# Exploring a minibinder for a nuclear transport factor 2 family protein

The target was a nuclear transport factor 2 family protein from Kordiimonadales.

Target sequence: MRKTLATLLLVAAFTPAAMADDRGDIMGVDSAFSRMSMERGMAAAFSHYLASDAVKLDGGAHATLGHDAIMKGFEGLPADMQLEWWPQDGSVAGSGDLAYTWGTYELRFMKDGERKTAYGKYTTIWAKRDGEWKAVLDMGNASPGPAPQ

Starting minibinder: LEGLSPEEKKAVKIERMKKRIDDAPEQYPIYMDLFEILMDIAEKAGDKDQQAKVAGQKAVIKAITPKTLAAFKAELAKIKAE

Predicted starting complex, target first:
Amino acid sequence: MRKTLATLLLVAAFTPAAMADDRGDIMGVDSAFSRMSMERGMAAAFSHYLASDAVKLDGGAHATLGHDAIMKGFEGLPADMQLEWWPQDGSVAGSGDLAYTWGTYELRFMKDGERKTAYGKYTTIWAKRDGEWKAVLDMGNASPGPAPQ
Amino acid sequence: LEGLSPEEKKAVKIERMKKRIDDAPEQYPIYMDLFEILMDIAEKAGDKDQQAKVAGQKAVIKAITPKTLAAFKAELAKIKAE
């Protein structure tokens, strides 16, 4: 067997760029989730990124368990209702298969001919499923106004 | 706030807090408008589980809005007294 294979394995095991970009990777996943929400609507984005066993936590309600149960909350929403968010930070666990992000959101909707904006903040727990990051827990709640600078 | 005089720092803090107070009263009506829309959707669908979830979310917003505004007003008063 050639020594080149053993050297390659050592170099592959010592490729810190993938580890150095772990925060950037999960921040990018959450940003793509937000972009899909704006481009294809909330329902499409959540349907794509939620794991089959995802949990959604809403204030004043029991936890909603499972992709299909969560997606019922998106049925019948007006087409012009928009949810956009901006990841502020996140981290990937040492295992490489569990992560969190958090950030701020804006929910925009029409009421009586007027555009309204509801402000909030959120956290998402991510797990790697078949090589892809999926949201396994999602939680958000209201903020008093736009995020402070 | 680095590089600002004490009076400039105070003025910036006051303006930031006034904006939070101005924004905070609007959030309760805005979230109530949202939950009215969501309740109408759930009622038209005959979805009693979703109706209960929306009612609970609405109750939480009602409960926290006065506390948030009062906290901001108290903090503004503290800053002004500095």
């Amino acid at each position: 067997m050639r020594k080149t294979l053993a050297t390659l394995l050592l170099v592959a095991a010592f490729t810190p760029a993938a580890m150095a970009d772990d925060r950037g990777d999960i921040m990018g996943v959450d940003s793509a989730f937000s972009r899909m929400s704006m481009e294809r609507g909330m329902a499409a984005a959540f349907s794509h990124y939620l794991a089959s066993d995802a949990v959604k936590l809403d204030g004043g309600a029991h936890a909603t368990l499972g992709h299909d149960a969560i997606m019922k909350g998106f049925e019948g929403l007006p087409a012009d209702m928009q949810l956009e968010w901006w990841p502020q930070d996140g981290s990937v666990a040492g295992s490489g298969d569990l992560a969190y992000t958090w950030g701020t959101y804006e929910l925009r909707f029409m009421k009586d001919g007027e555009r309204k904006t509801a402000y909030g903040k959120y956290t998402t727990i991510w797990a790697k499923r078949d090589g892809e990051w999926k949201a396994v827990l999602d939680m958000g709640n209201a903020s008093p106004g736009p995020a402070p600078q | 706030l680095e590089g600002l005089s004490p009076e400039e720092k105070k003025a910036v803090k006051i303006e930031r807090m006034k904006k939070r107070i101005d924004d905070a009263p609007e959030q309760y009506p805005i979230y109530m408008d949202l939950f009215e829309i969501l309740m109408d959707i759930a009622e038209k669908a005959g979805d009693k589980d979703q109706q209960a979830k929306v009612a609970g979310q609405k109750a939480v917003i009602k409960a926290i809005t006065p506390k948030t505004l009062a906290a901001f007003k108290a903090e503004l008063a503290k800053i002004k007294a500095e």

All structures and binding outcomes here were predicted from computer models of the interface rather than measured.

## 1. I41V

The I41V mutant was predicted to bind about as well as the starting design, the first incumbent. In binder helix 1, I41 had rested against target loop residues G76 and L77. The shorter valine kept only G76, while binder I37 picked up target P78. The exchange appeared roughly even, and the replacement was not kept.

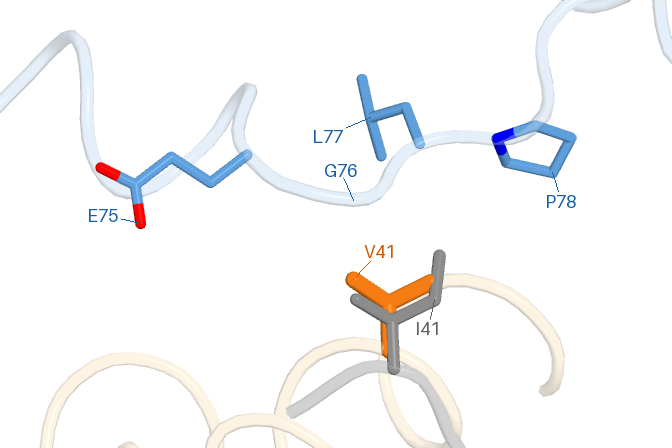
I41V beside target E75, G76, L77 and P78, with the old side chain in gray, the new one in orange and the target's residues in blue. In every panel, a dashed line is a polar contact in that particular model; the text goes by what most predictions agree on, which may be fewer bonds.

## 2. G56R

After G56R, the predicted affinity was lower than the incumbent's. G56, in binder helix 2, had grazed target G59 and G60, and arginine managed only a faint contact with G60. Binder Q57 also shifted from target D58 to G60. The long, charged side chain found no polar partner and may have disturbed its neighbor.

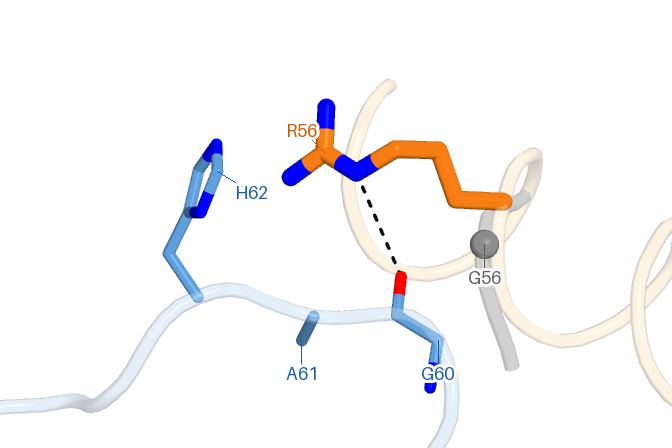
G56R with target G60, A61 and H62.

## 3. I41W

Computed against the incumbent, I41W was negative for binding. Tryptophan extended isoleucine's contacts with target G76 and L77 to G73 and E75, and hydrogen bonded to the backbone of E75 and G76. Binder L38 also settled against target M81. These gains did not explain the decline, although accommodating such a large ring may have carried a cost.

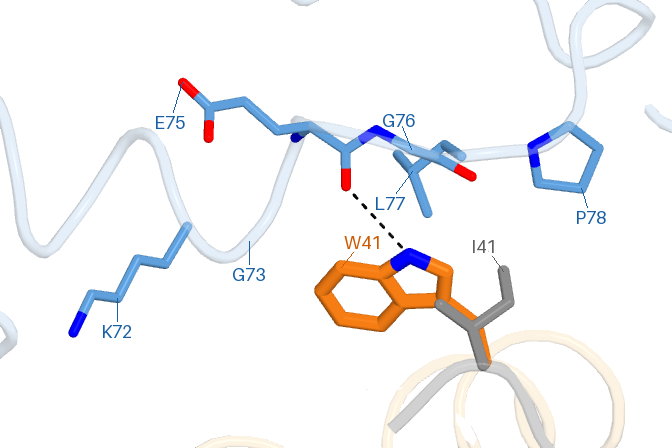
I41W among target K72, G73, E75, G76, L77 and P78.

## 4. I30L, I41V, G56N and V60S

The mutant combining I30L, I41V, G56N and V60S was expected to bind far more weakly than the incumbent. Binder I30 had lain against target strand residues F109, K116 and A118, and I41 against G76 and L77. Binder G56 and V60 had skimmed target G59 and G60. The mutant could not be placed reliably on the target, so its contacts were unknown and no single replacement could be blamed.

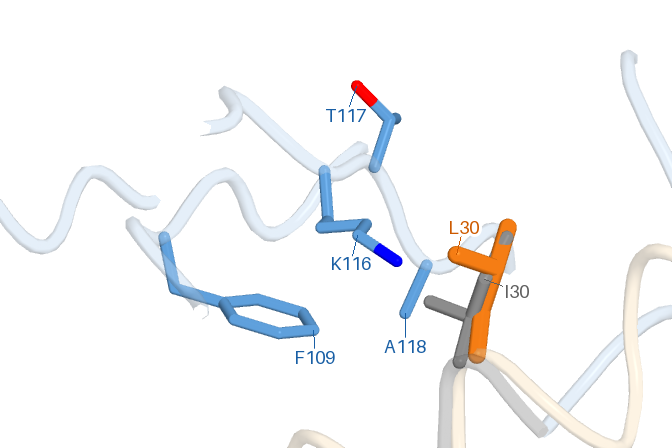
I30L with target F109, K116, T117 and A118.

## 5. Y31V

The Y31V mutant was predicted to bind less avidly than the incumbent. From binder helix 1, Y31 had hydrogen bonded to target Y105 and the backbone of Y119, and packed against A118, Y119 and A142. Valine only brushed A118 and A142. It lacks both tyrosine's reach and its hydroxyl, so the lost packing and hydrogen bonds probably both mattered.

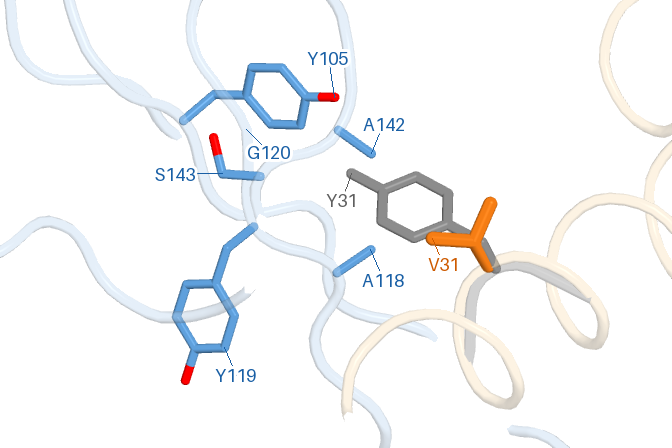
Y31V with target Y105, A118, Y119, G120, A142 and S143.

## 6. D33Y

The computed verdict on D33Y was detrimental. Binder D33 had contacted target F109 and K111 and formed a salt bridge with K116. A negative charge suits a site beside two lysines, and tyrosine removed that charge while adding bulk. This was a plausible cause, but the mutant's placement was too uncertain to confirm it.

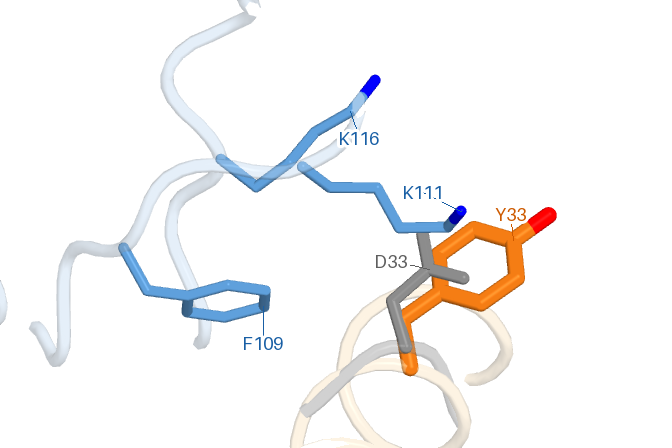
D33Y with target F109, K111 and K116.

## 7. I14T, D49F, Q57G and I61V

With I14T, D49F, Q57G and I61V, predicted binding was far weaker than the incumbent's. Binder Q57 had leaned on target D58 and I61 had just reached target A142, while I14 and D49 had no consistent partners across the interface. No dependable bound arrangement emerged for the mutant. Glycine at 57 removed a contacting side chain and could have loosened helix 2, but its effect was not isolated.

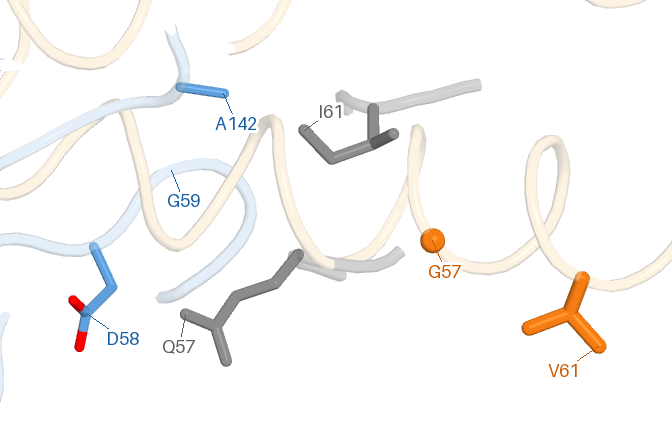
Q57G and I61V with target D58, G59 and A142, the mutant overlaid on the earlier design's pose.

## 8. D23M

After D23M, the modelled affinity fell. Binder D23 had lightly touched target P144, whereas methionine made no lasting contact. Binder A24 gained packing against target A142, S143 and P144, but binder Q27 lost P144, Y31 lost its hydrogen bond to the target Y119 backbone, and Q57 left target D58. A peripheral replacement thus seemed to shift the wider interface.

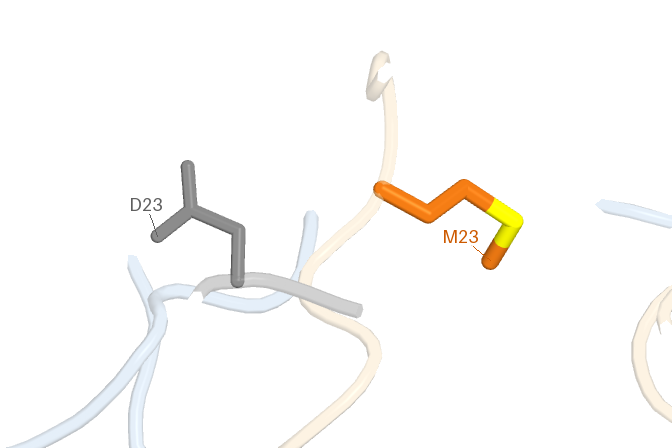
D23M with the old binder overlaid on the new pose and no target residue close enough to draw.

## 9. E15K, P29K, I41V and V60A

Computed against the incumbent, E15K, P29K, I41V and V60A together were strongly positive for binding. This mutant became the new incumbent, carrying all four forward.

The contacts did little to explain so large a gain. Binder positions 15 and 29 had no regular target partner before or after. V41 kept target G76 and lost L77 while binder I37 gained target P78, just as when I41V alone had made no difference. Binder A60 grazed target G60, where valine had also grazed G59. Removing proline may have steadied helix 1, and alanine may have fitted the target loop more comfortably, but neither replacement was tested alone.

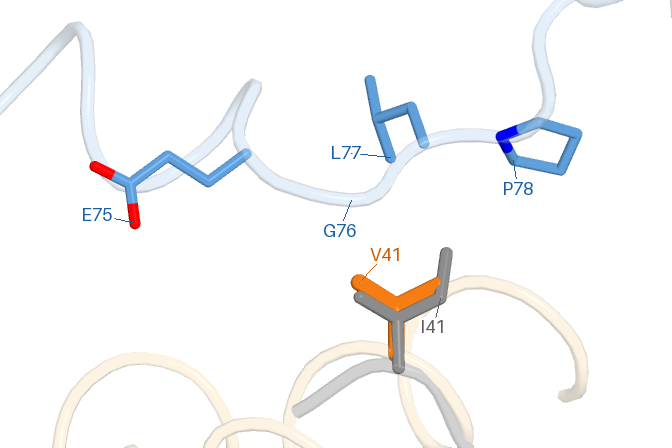
I41V with target E75, G76, L77 and P78.

## 10. M17Q

The M17Q mutant was expected to bind on par with the new incumbent and was not kept. Neither methionine nor the more polar glutamine consistently reached the target from this position in helix 1, which fitted the neutral outcome.

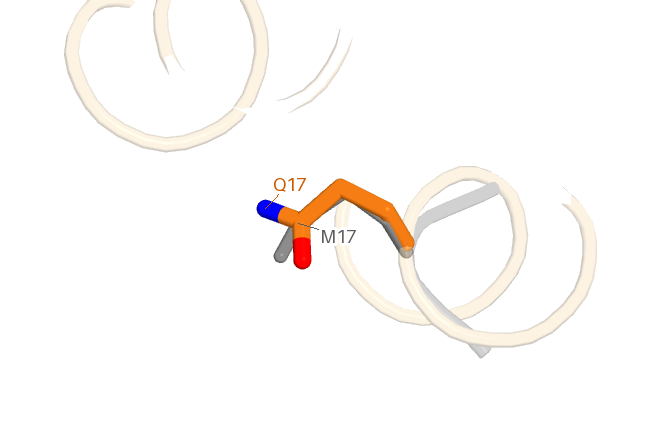
M17Q, with no target residue near enough to draw.

## 11. A60F

The A60F mutant was predicted to bind less avidly than the incumbent. Where alanine had skimmed target G60, phenylalanine pressed against both G59 and G60. Binder R20 and A24 gained packing on target P144, and L34 on target M81, but binder T68 lost P144. Glycines offer little beyond backbone to pack against, so the ring may have pushed helix 2 into a less favorable position.

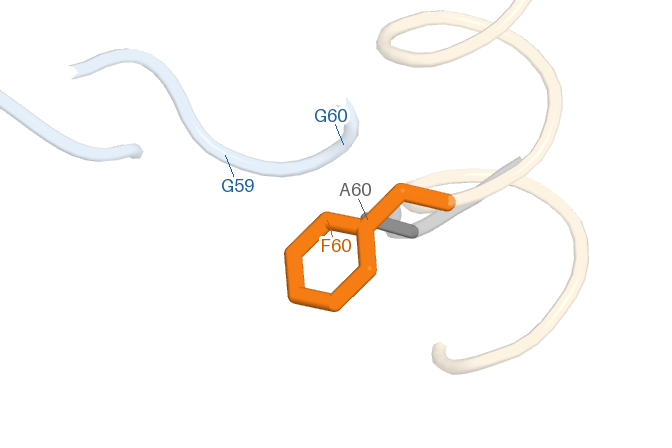
A60F beside target G59 and G60.

## 12. K67L

In the predictions, K67L proved inconsequential, and the incumbent stayed. This helix 2 position had no persistent target contact as either lysine or leucine, so its positive charge appeared dispensable for the interface.

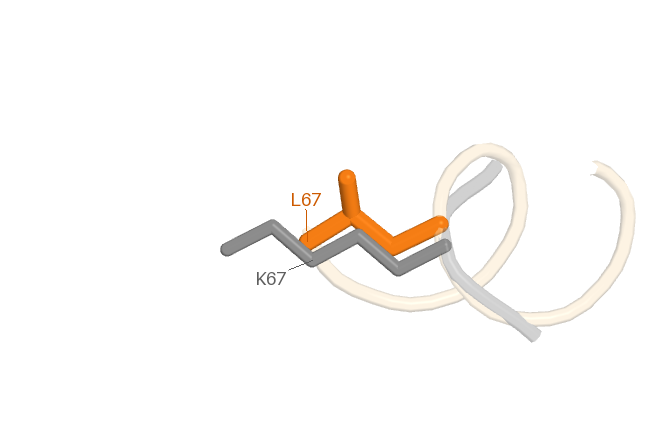
K67L, with no target residue within drawing range.

## 13. L38W

Set against the incumbent, L38W gave weaker predicted binding. In helix 1, L38 had made glancing contact with target L77 and M81. Tryptophan sat more firmly on L77, as did binder V41, and binder L34 reached M81. However, binder A24 lost its backbone hydrogen bond with target P144, and I37 lost target K111. Better local packing may have come at the expense of the fit along the helix.

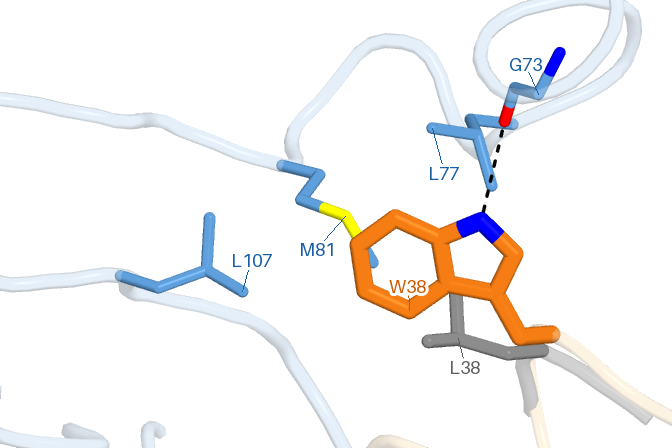
L38W with target G73, L77, M81 and L107.

## 14. A60G

After A60G, the computed affinity was lower. Removing the binder's methyl group ended its light contact with target G60. Binder Y28 gained target P144 and L34 gained target M81, but the backbone hydrogen bond between binder A24 and P144 disappeared. With phenylalanine also unfavorable, alanine looked like a useful compromise, small enough to fit yet better at supporting a helix than glycine.

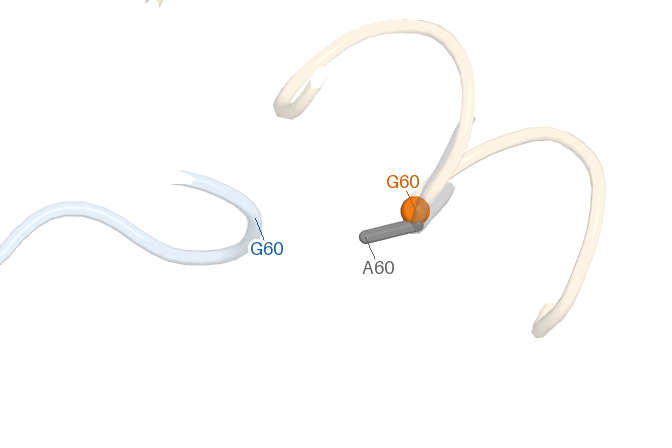
The binder's A60G replacement beside the target's G60.

## 15. D23L, I30Q, D33S and L34I

The computed outcome of D23L, I30Q, D33S and L34I was strongly negative for binding. Binder Q30 retained target F109 and K116 but lost A118, and S33 retained F109 and K111 but lost the K116 salt bridge. Binder I34 still met target L107 and F109, while position 23's faint contacts with target P144, G145 and P146 narrowed to P144.

Binder Q27 traded its hydrogen bond to the target T117 backbone for one to S143 and gained packing on A118. Binder I37 swapped target K111 for M81, and A24 lost its bond to target P144. Losing both hydrophobic packing and a charge pair was a plausible cause, though the individual effects could not be separated.

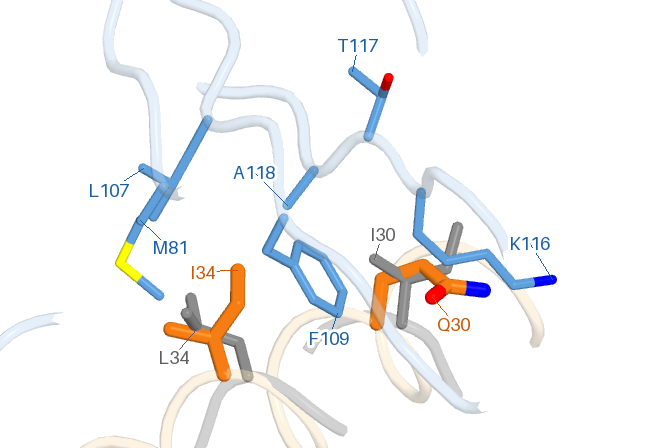
I30Q and L34I with target M81, L107, F109, K116, T117 and A118.

## 16. I37L

The I37L mutant was expected to show weaker binding than the incumbent. Binder I37 had bridged target loop residue P78 and strand residues F109 and K111, but leucine held only P78. Farther away, target P144 gained binder Y28 and lost T68. Leucine and isoleucine match in size and differ in where they branch, so this site seemed sensitive to shape.

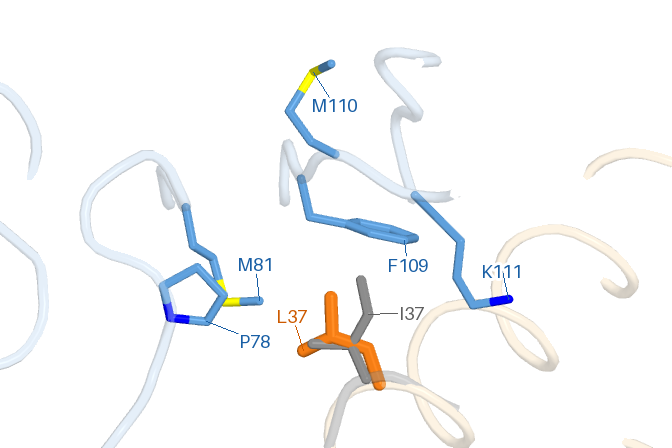
I37L with target P78, M81, F109, M110 and K111.

## 17. R20Y, A24F, D33N and L38V

The mutant carrying R20Y, A24F, D33N and L38V was predicted to bind far less avidly than the incumbent. Binder Y20 preserved contact with target P148, but F24 lay against target P144 without alanine's backbone hydrogen bond. Neutral N33 kept target F109 and K111 and lost the K116 salt bridge. Binder V38 grazed target L77 but no longer M81.

Elsewhere in the binder, L34 gained target M81, I37 lost K111 and T68 lost P144. The result fitted a preference for negative charge at 33, without proving it.

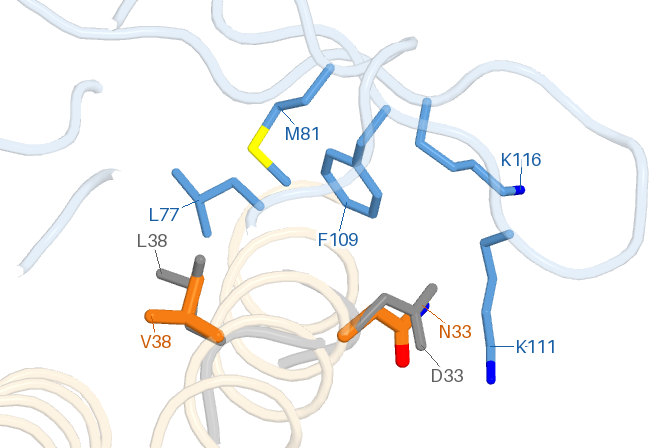
D33N and L38V with target L77, M81, F109, K111 and K116.

## 18. P25I

The predicted verdict on P25I was beneficial, and this mutant became the incumbent. Neither residue made sustained contact with the target, so direct interactions did not explain the gain. Proline constrains the backbone and lacks the amide hydrogen used in helical hydrogen bonds. Isoleucine may therefore have helped helix 1 present nearby A24, Q27 and Y31 to the target.

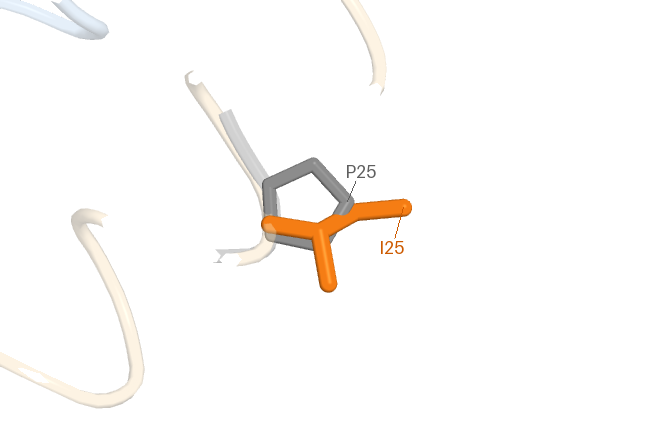
P25I, with no target residue close enough to show.

## 19. A24M

Compared with that incumbent, A24M was predicted to bind more weakly. Methionine preserved alanine's backbone hydrogen bond and packing with target P144, but T68 and F72 in binder helix 2 both lost contact with that proline. The longer side chain may have crowded a site shared by the two helices.

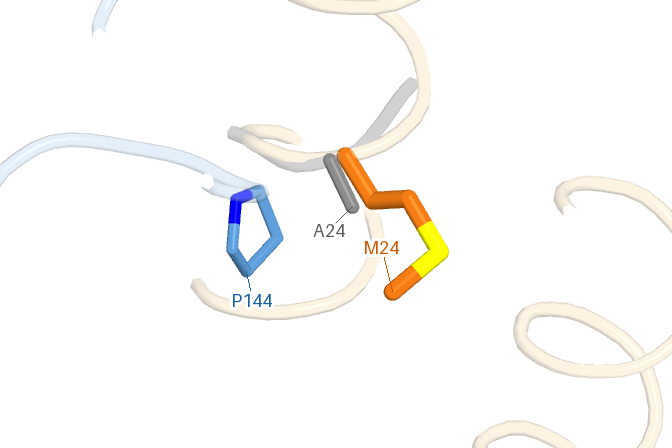
A24M beside target P144.

## The resulting design

The best design was the mutant from trial 18, carrying E15K, P25I, P29K, I41V and V60A. It was predicted to bind far better than the starting design, with a confidently modelled interface.

Final sequence: LEGLSPEEKKAVKIKRMKKRIDDAIEQYKIYMDLFEILMDVAEKAGDKDQQAKVAGQKAAIKAITPKTLAAFKAELAKIKAE

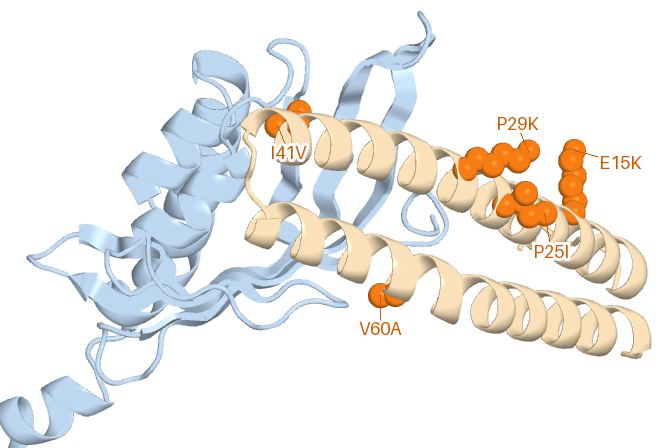
The whole final complex, with the target in pale blue, the binder in pale orange and side chains that differ from the start as orange spheres.

## What this target wants from a binder

The predictions favored an interface carried mainly by binder helix 1. Tyrosine at 31 supplied packing and hydrogen bonds to target Y105 and the Y119 backbone, while binder Q27 bonded to the backbone of target T117 and Y119. The binder's hydrophobic I30, L34 and I37 gathered around target F109, with isoleucine preferred over leucine at 37. Its acidic D33 and E36 paired with target K116 and K111, respectively.

Small side chains were favored near the target's loops: alanine at binder 60, and alanine at 24, which seemed to leave room for binder T68 and F72 at target P144. Valine or isoleucine served at 41. Binder R20 met target P148, K53 met A61 and T64, and Q57 met D58, although their individual importance was untested.

The predictions disfavored added bulk at binder 24, 38, 41, 56 and 60, even when it created contacts. They also disfavored glycine at 60, valine at 31, and every mutant that replaced D23 or D33. Both improvements removed a proline from helix 1 while preserving its main contacts, though only P25I showed that benefit in isolation.